# Shaping a minibinder against a Halogeometricum protein

The target, a twin-arginine translocation signal domain-containing protein from Halogeometricum borinquense, possibly one domain of it: MKRRTFITGAVGVGVIAVGGTSAAYVFDQSKENSKEKVAKDVPESVEEVKPLAEAFHKRISPHFDDVRVFISRDGEIIMEYATNTKSQSALNTEFSQIAAEYADVAADYKPTTLSMVTGPVQGIVPVSSLKAYLRDDINKKAFLQTIQVTDVERNNNR

The starting minibinder, 86 residues long: SRERIERLIDELLRMVDSPEIKRYLRELRREVRKGEDSPANRERIEELFALIRGRITSKEQRDKLFQLRAEVLGDEPVFWHPEKNQ

Folding the sequences together gives this model.
Amino acid sequence: MKRRTFITGAVGVGVIAVGGTSAAYVFDQSKENSKEKVAKDVPESVEEVKPLAEAFHKRISPHFDDVRVFISRDGEIIMEYATNTKSQSALNTEFSQIAAEYADVAADYKPTTLSMVTGPVQGIVPVSSLKAYLRDDINKKAFLQTIQVTDVERNNNR
Amino acid sequence: SRERIERLIDELLRMVDSPEIKRYLRELRREVRKGEDSPANRERIEELFALIRGRITSKEQRDKLFQLRAEVLGDEPVFWHPEKNQ
Repeated sequence: MKRRTFITGAVGVGVIAVGGTSAAYVFDQSKENSKEKVAKDVPESVEEVKPLAEAFHKRISPHFDDVRVFISRDGEIIMEYATNTKSQSALNTEFSQIAAEYADVAADYKPTTLSMVTGPVQGIVPVSSLKAYLRDDINKKAFLQTIQVTDVERNNNR
Repeated sequence: SRERIERLIDELLRMVDSPEIKRYLRELRREVRKGEDSPANRERIEELFALIRGRITSKEQRDKLFQLRAEVLGDEPVFWHPEKNQ
């Protein structure tokens, strides 16, 4: 309860994936180099996440353009790619397809949150809903409805 | 890694023609140069990457922006295969 309450910003506030987990630049690099035990509980997350991230990368790369995958300092998987969809509705369907593939791969590994990033849009597959789906606590439709979609350009002066 | 970040930003500034993208890149450089460890600074950096990503048009620009993101955010790149795969 308290930990989830403490990170409520991760799900509801930081709609551009900044809430709680995303900022890991200059100041964290020295910690990465020297001492894992102090800062983040990230070290085992990164090493444990690599097999899943690699399996996902291989599964998804033939089907999408310009795929790049990386692991955040918090052990979440980020897939950056170039979408060919022309509408938000089509993009949401594409995110659902990717999330379904990710869930299929993740069944064999310790799961983590997936962020799908294309242009100014992000889709987040929360690890909590993924785990619930893998346990059969929710069905596929309910799982796919948990994907959190944000578009940063809504504040752009166009 | 700061020197690399500065070079990547300079390269991107030369690769783009859009005044809006150039403005976002200069702001990103300012945020990185601050070296601040604050939630607001981190949030703005992520927002700037998203805004630039939405406006760039070529694979070369995306590749360079991806490299810049990895350097700025400290993300661990996952093993990469050529697009033609094996």

The site spans target strand residues R68 to S72, I78, E80 and V117, a helix running through K50, E54 and H57, and loops bearing G119 and V152. The binder meets it with helices 3 and 4 and its C-terminal loop. All structures and outcomes here are model predictions, untested by experiment. Each round mutates the best design so far, called the reference.

## Around the target's F70

What does D75->Y do in the binder's loop? The modelled interface improves. Aspartate packs only against the target's F70, whereas tyrosine also reaches S72 and I78, and the pose shifts. An aromatic ring probably suits this largely nonpolar patch better than a carboxylate. The mutation joins the reference.

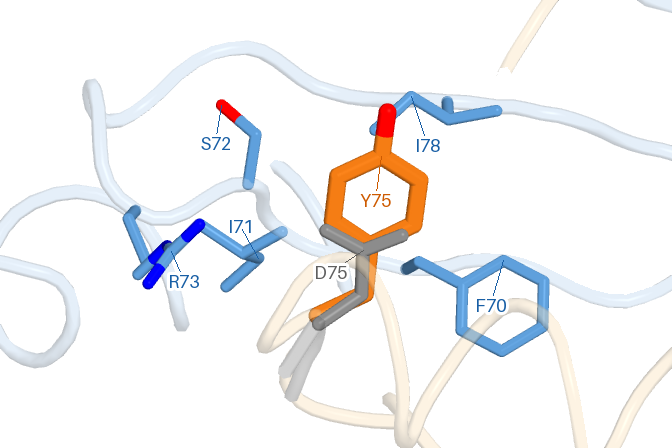
D75->Y near target F70, S72 and I78, with the old side chain gray, the new one orange and target residues blue. These views use one predicted model apiece and draw its polar contacts as dashes; some don't hold up in repeat predictions, and the text doesn't count them.

How does R62->H/R69->H, in helix 4, fare? It brings a large predicted gain, and both mutations are kept. The arginines give up salt bridges to the target's D66 and E80. In the shifted pose, H62 grazes target R68, H69 packs against F70, and the binder's F66 adds contact with target V69. Packing may matter more here than those ion pairs, though neither histidine can be credited alone.

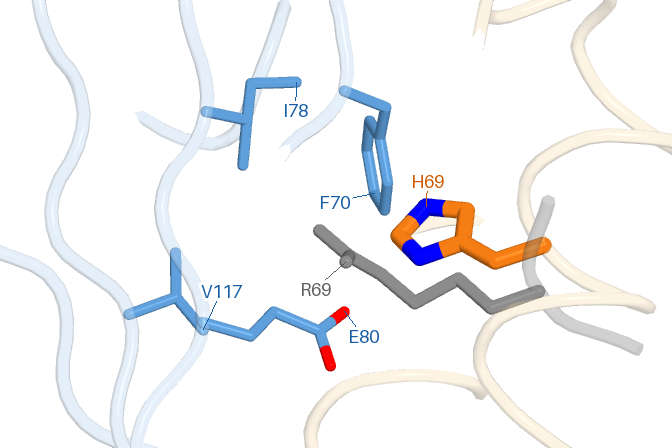
R69->H beside target F70, I78, E80 and V117.

## Helix 3 and nearby positions

What follows from A50->D in helix 3? The design ranks far lower, with no reliable pose, so the reference stands. Alanine rests on the target's V152, and a charge probably sits badly against that hydrophobic side chain.

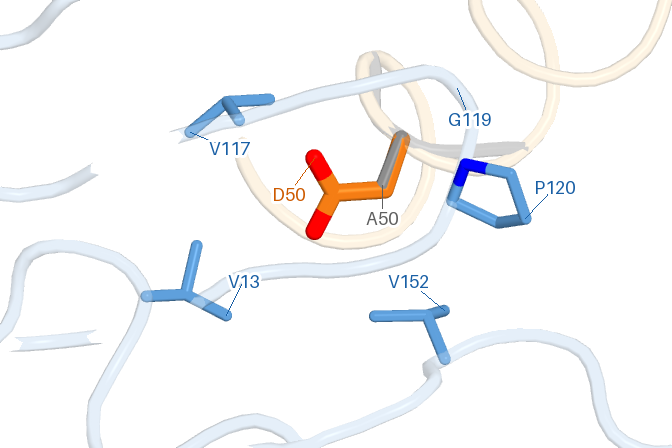
A50->D overlaid on the reference pose, near target V117, G119 and V152.

What about E43->Q/A70->S, in helices 3 and 4? This is a better predicted binder and becomes the reference. Position 43 has no steady target contact before or after, while S70 newly brushes the target's F70. Elsewhere, binder W80 leaves target H57, and binder R44 nears the similarly charged target R158. These contacts do not explain the gain.

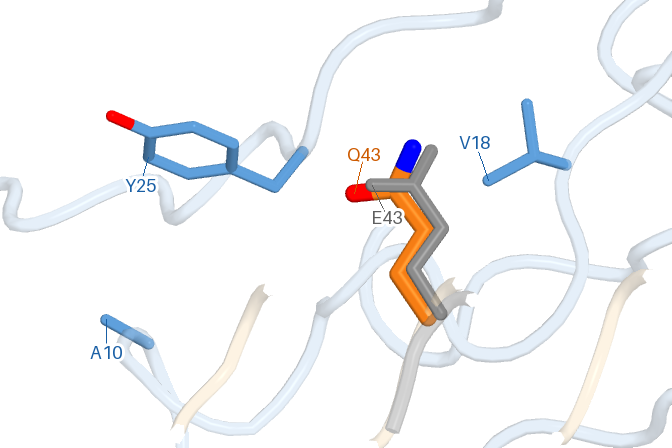
E43->Q with target A10, V18 and Y25.

How does E46->N/G74->F, in helix 3 and the loop, compare? The modelled interface deteriorates sharply, and the pair is dropped. Neither residue at 46 holds a steady contact. Phenylalanine packs against the target's R73, which glycine only skims, and binder W80 gains contacts too. The loop may need glycine's backbone freedom, but the two mutations are not separated.

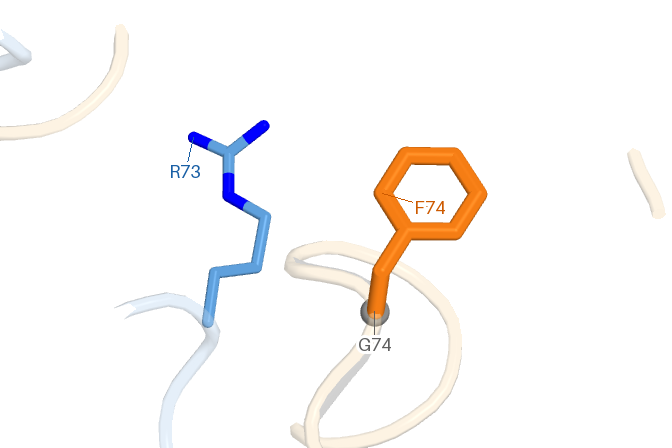
G74->F beside target R73.

And R44->Y/G74->Y, in the same two segments? The result is a large predicted loss, leaving the reference unchanged. Y44 has no steady contact, ending the like-charge approach to target R158. Y74 packs against target R73, which in the shifted pose pairs with binder D37 but also nears binder R42. Both aromatic replacements of G74 accompany losses, suggesting a shared cause without isolating it.

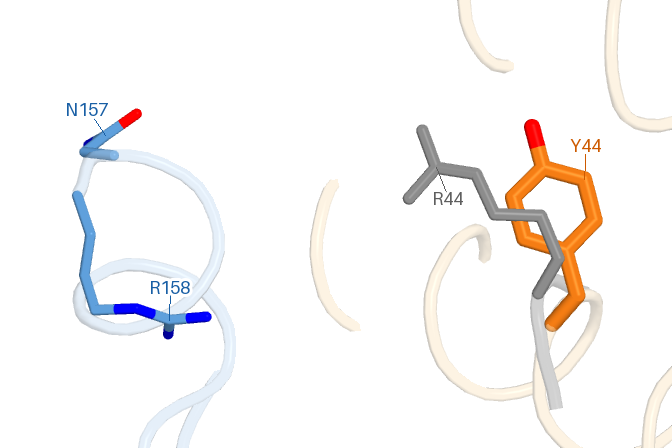
R44->Y near target N157 and R158.

## The middle and edges of the site

What happens with R53->A in helix 3? The design is a far poorer predicted binder, with no dependable pose, and is discarded. Arginine forms a salt bridge with the target's E80, packs against V117 and G119, and hydrogen bonds to the G119 backbone. Alanine has neither the reach nor the charge for this combination.

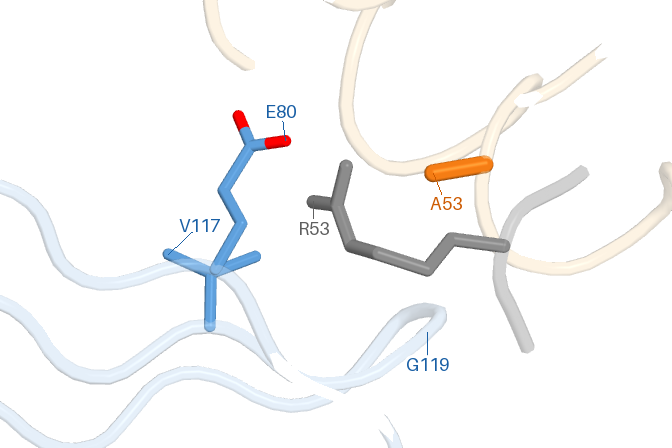
R53->A with target E80, V117 and G119.

What is the effect of V78->Y in the loop? The design ranks much lower and cannot be placed confidently, so valine stays. It nestles among the target's A53, E54, V69 and I71 while its backbone hydrogen bonds to that of V69. Tyrosine is probably too bulky for this space between helix and strand.

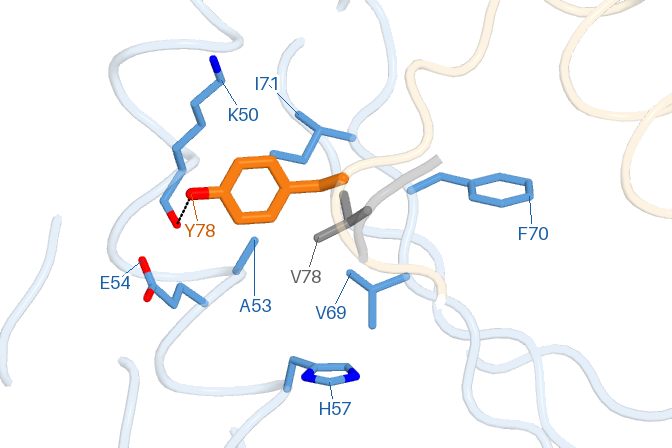
V78->Y among target A53, E54, V69 and I71.

How does F66->Y in helix 4 turn out? The modelled interaction gets much weaker, and phenylalanine is retained. Tyrosine still packs against the target's R68, V69 and F70 and adds a hydrogen bond to the V69 backbone, but the pose shifts. A polar group may cost more to accommodate here than the bond repays.

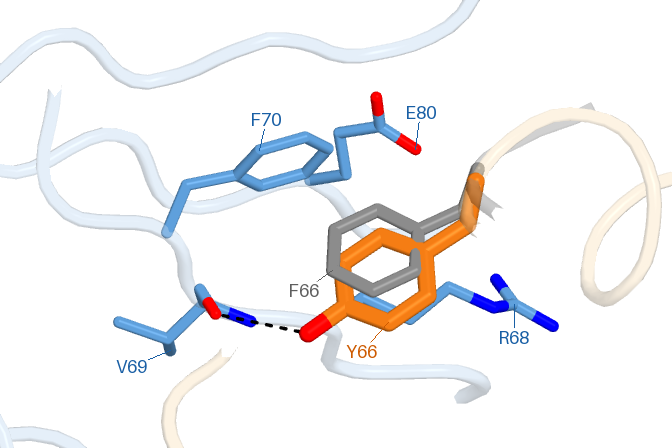
F66->Y against target R68, V69 and F70.

What comes of L73->F/E76->K, in helix 4 and the loop? A large predicted loss follows, and neither mutation is kept. Either residue at binder position 73 only grazes the target's R73. K76 preserves packing on target V46 and the backbone bond to I71, but loses the salt bridge to K50. That charge reversal is the likelier cause, outweighing new contacts from binder V78 and W80 to the target helix.

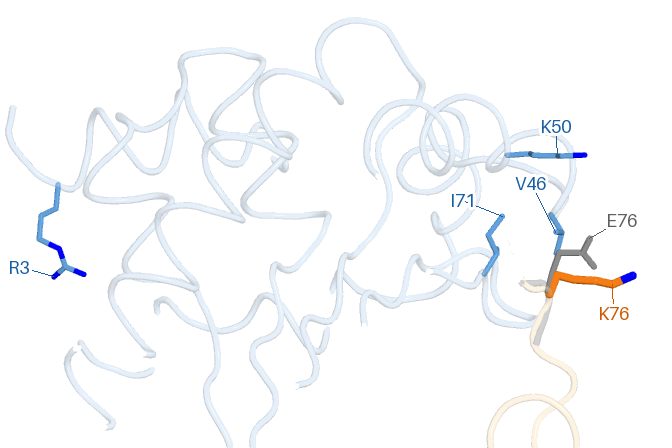
E76->K near target V46, K50 and I71.

What does A50->L/F79->Y do in helix 3 and the loop? The design ranks lower and is set aside. Leucine adds target V117 to alanine's contact with V152, but the pose shifts and binder R53 loses its hydrogen bond to target G119. Meanwhile, F79's packing on target E54 and H57 shrinks to a light touch on H57. Crowding at 50 or lost packing at 79 could be responsible.

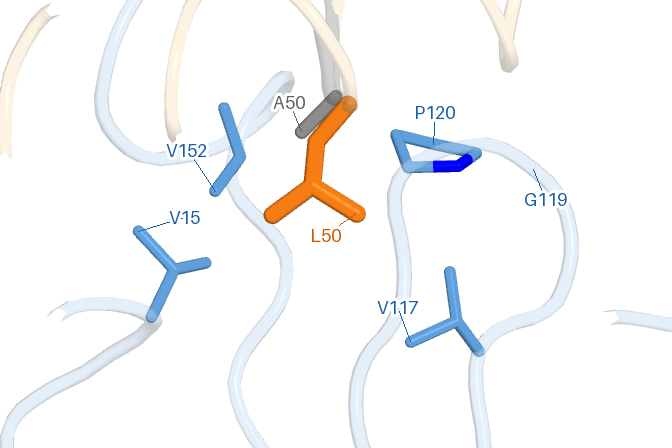
A50->L near target V117, G119 and V152.

What about F79->M alone? The modelled interface deteriorates, so the reference holds. The pose shifts, and methionine makes no steady contact where phenylalanine lies against the target's E54 and H57. With the tyrosine result, this suggests that a plain aromatic ring fits this surface best.

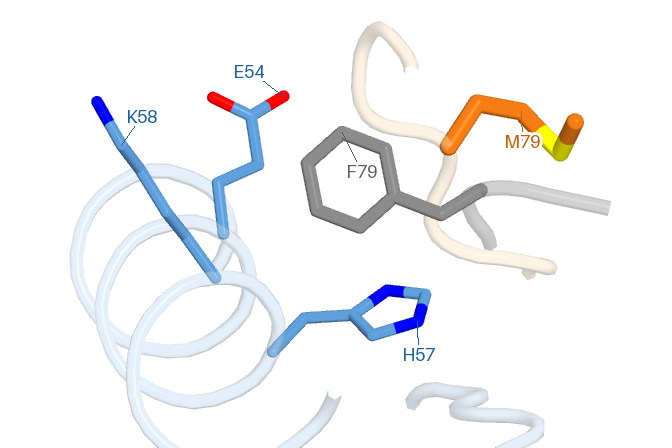
F79->M beside target E54, H57 and K58.

## Helix 2 and the contact surface

What is the result of I21->A in helix 2? The modelled interaction gets stronger, and this design becomes the reference. Neither residue contacts the target steadily. The pose shifts, letting binder V78's backbone hydrogen bond to target H57 and binder W80 pack against H57 and K58. The effect is presumably indirect, and since these same contacts appear with L73->F/E76->K, they cannot guarantee a gain.

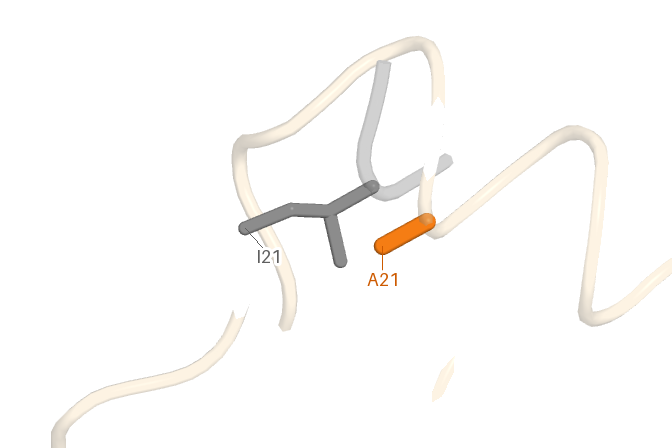
I21->A, with no target residue close enough to draw.

How does R53->Y/E83->H, in helix 3 and the loop, rank? It ranks far lower and is not carried forward. Tyrosine packs against the target's E80 and G119, but loses arginine's salt bridge, hydrogen bond and V117 contact. H83 loses glutamate's salt bridge to target K58, and the pose shifts. Both may contribute, although R53->A already suggests that arginine is hard to replace.

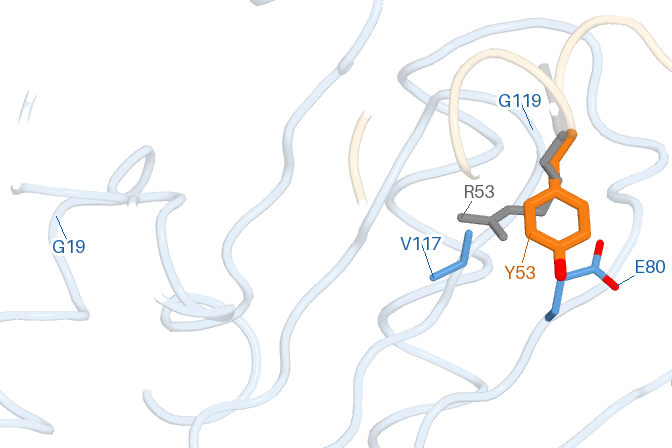
R53->Y with target E80, V117 and G119.

What follows from E76->A in the loop? The modelled interaction weakens greatly, so glutamate stays. The backbone bond to target I71 survives, but the K50 salt bridge and the packing on V46 and K50 disappear as the pose shifts. Lysine and alanine both forfeit that salt bridge, pointing to the negative charge as important.

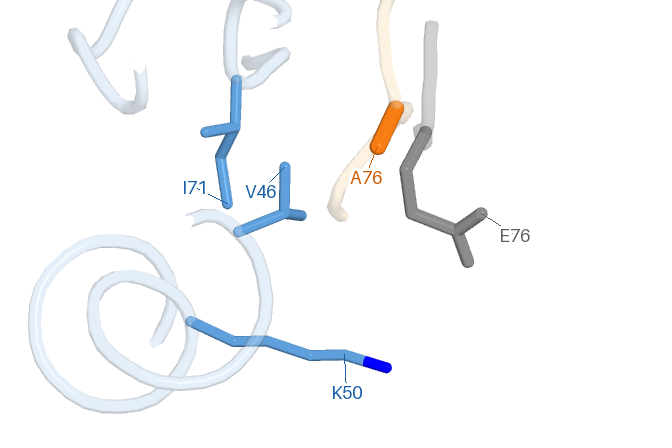
E76->A near target V46, K50 and I71.

How does the loop respond to P77->I/V78->A? The design is a poorer predicted binder and is dropped. Position 77 only brushes target V69 and F70 either way. A78 keeps its contacts with V69 and I71 but loses A53, E54 and H57, while binder W80 moves from the target helix to R68. Alanine may underfill the space that tyrosine seems to crowd, though losing proline's rigidity could also matter.

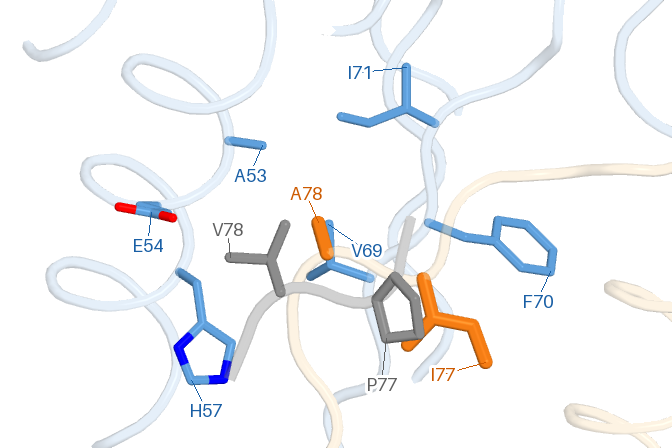
P77->I/V78->A near target A53, E54, H57, V69 and I71.

What does D63->E/F66->D do in helix 4? It brings a large predicted loss, with no trustworthy pose, and the reference stands. D63 forms a salt bridge with the target's R68, and F66 packs against R68, V69 and F70. Glutamate preserves the charge at 63, so trading the ring at 66 for a carboxylate is the likelier, though unisolated, cause.

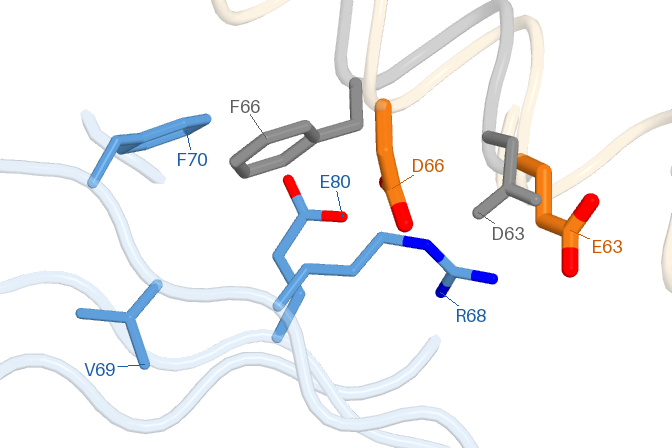
D63->E/F66->D overlaid on the reference pose, near target R68, V69 and F70.

## What this target wants

The best design carries I21->A/E43->Q/R62->H/R69->H/A70->S/D75->Y and ranks far above the start, with a confidently predicted interface.

Its sequence: SRERIERLIDELLRMVDSPEAKRYLRELRREVRKGEDSPANRQRIEELFALIRGRITSKEQHDKLFQLHSEVLGYEPVFWHPEKNQ

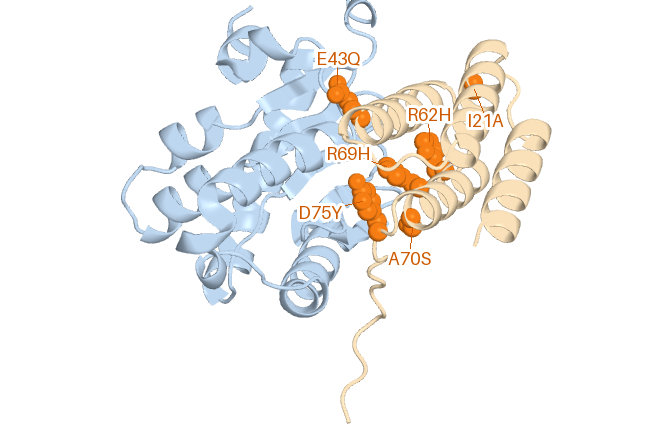
The final complex, with the target pale blue, the binder pale orange and side chains that differ from the start as orange spheres.

The predictions favor rings around the target's F70: phenylalanine at binder position 66, tyrosine at 75 and histidine at 69, the last tested only alongside H62. They favor arginine at 53 for target E80 and G119, and glutamate at 76 for target K50. Small alanine suits position 50 against target V152, valine suits 78 between the target's helix and strand, and phenylalanine fares best at 79. Binder D63 and E83 supply further salt bridges, though neither is tested alone.

The predictions disfavor a negative charge at binder position 50, polar replacements at 66, loss of the charges at 53 and 76, resizing 78 and, less certainly, aromatic residues at 74. Extra contacts alone do not make a better predicted binder, while a mutation away from the interface, such as I21->A, can.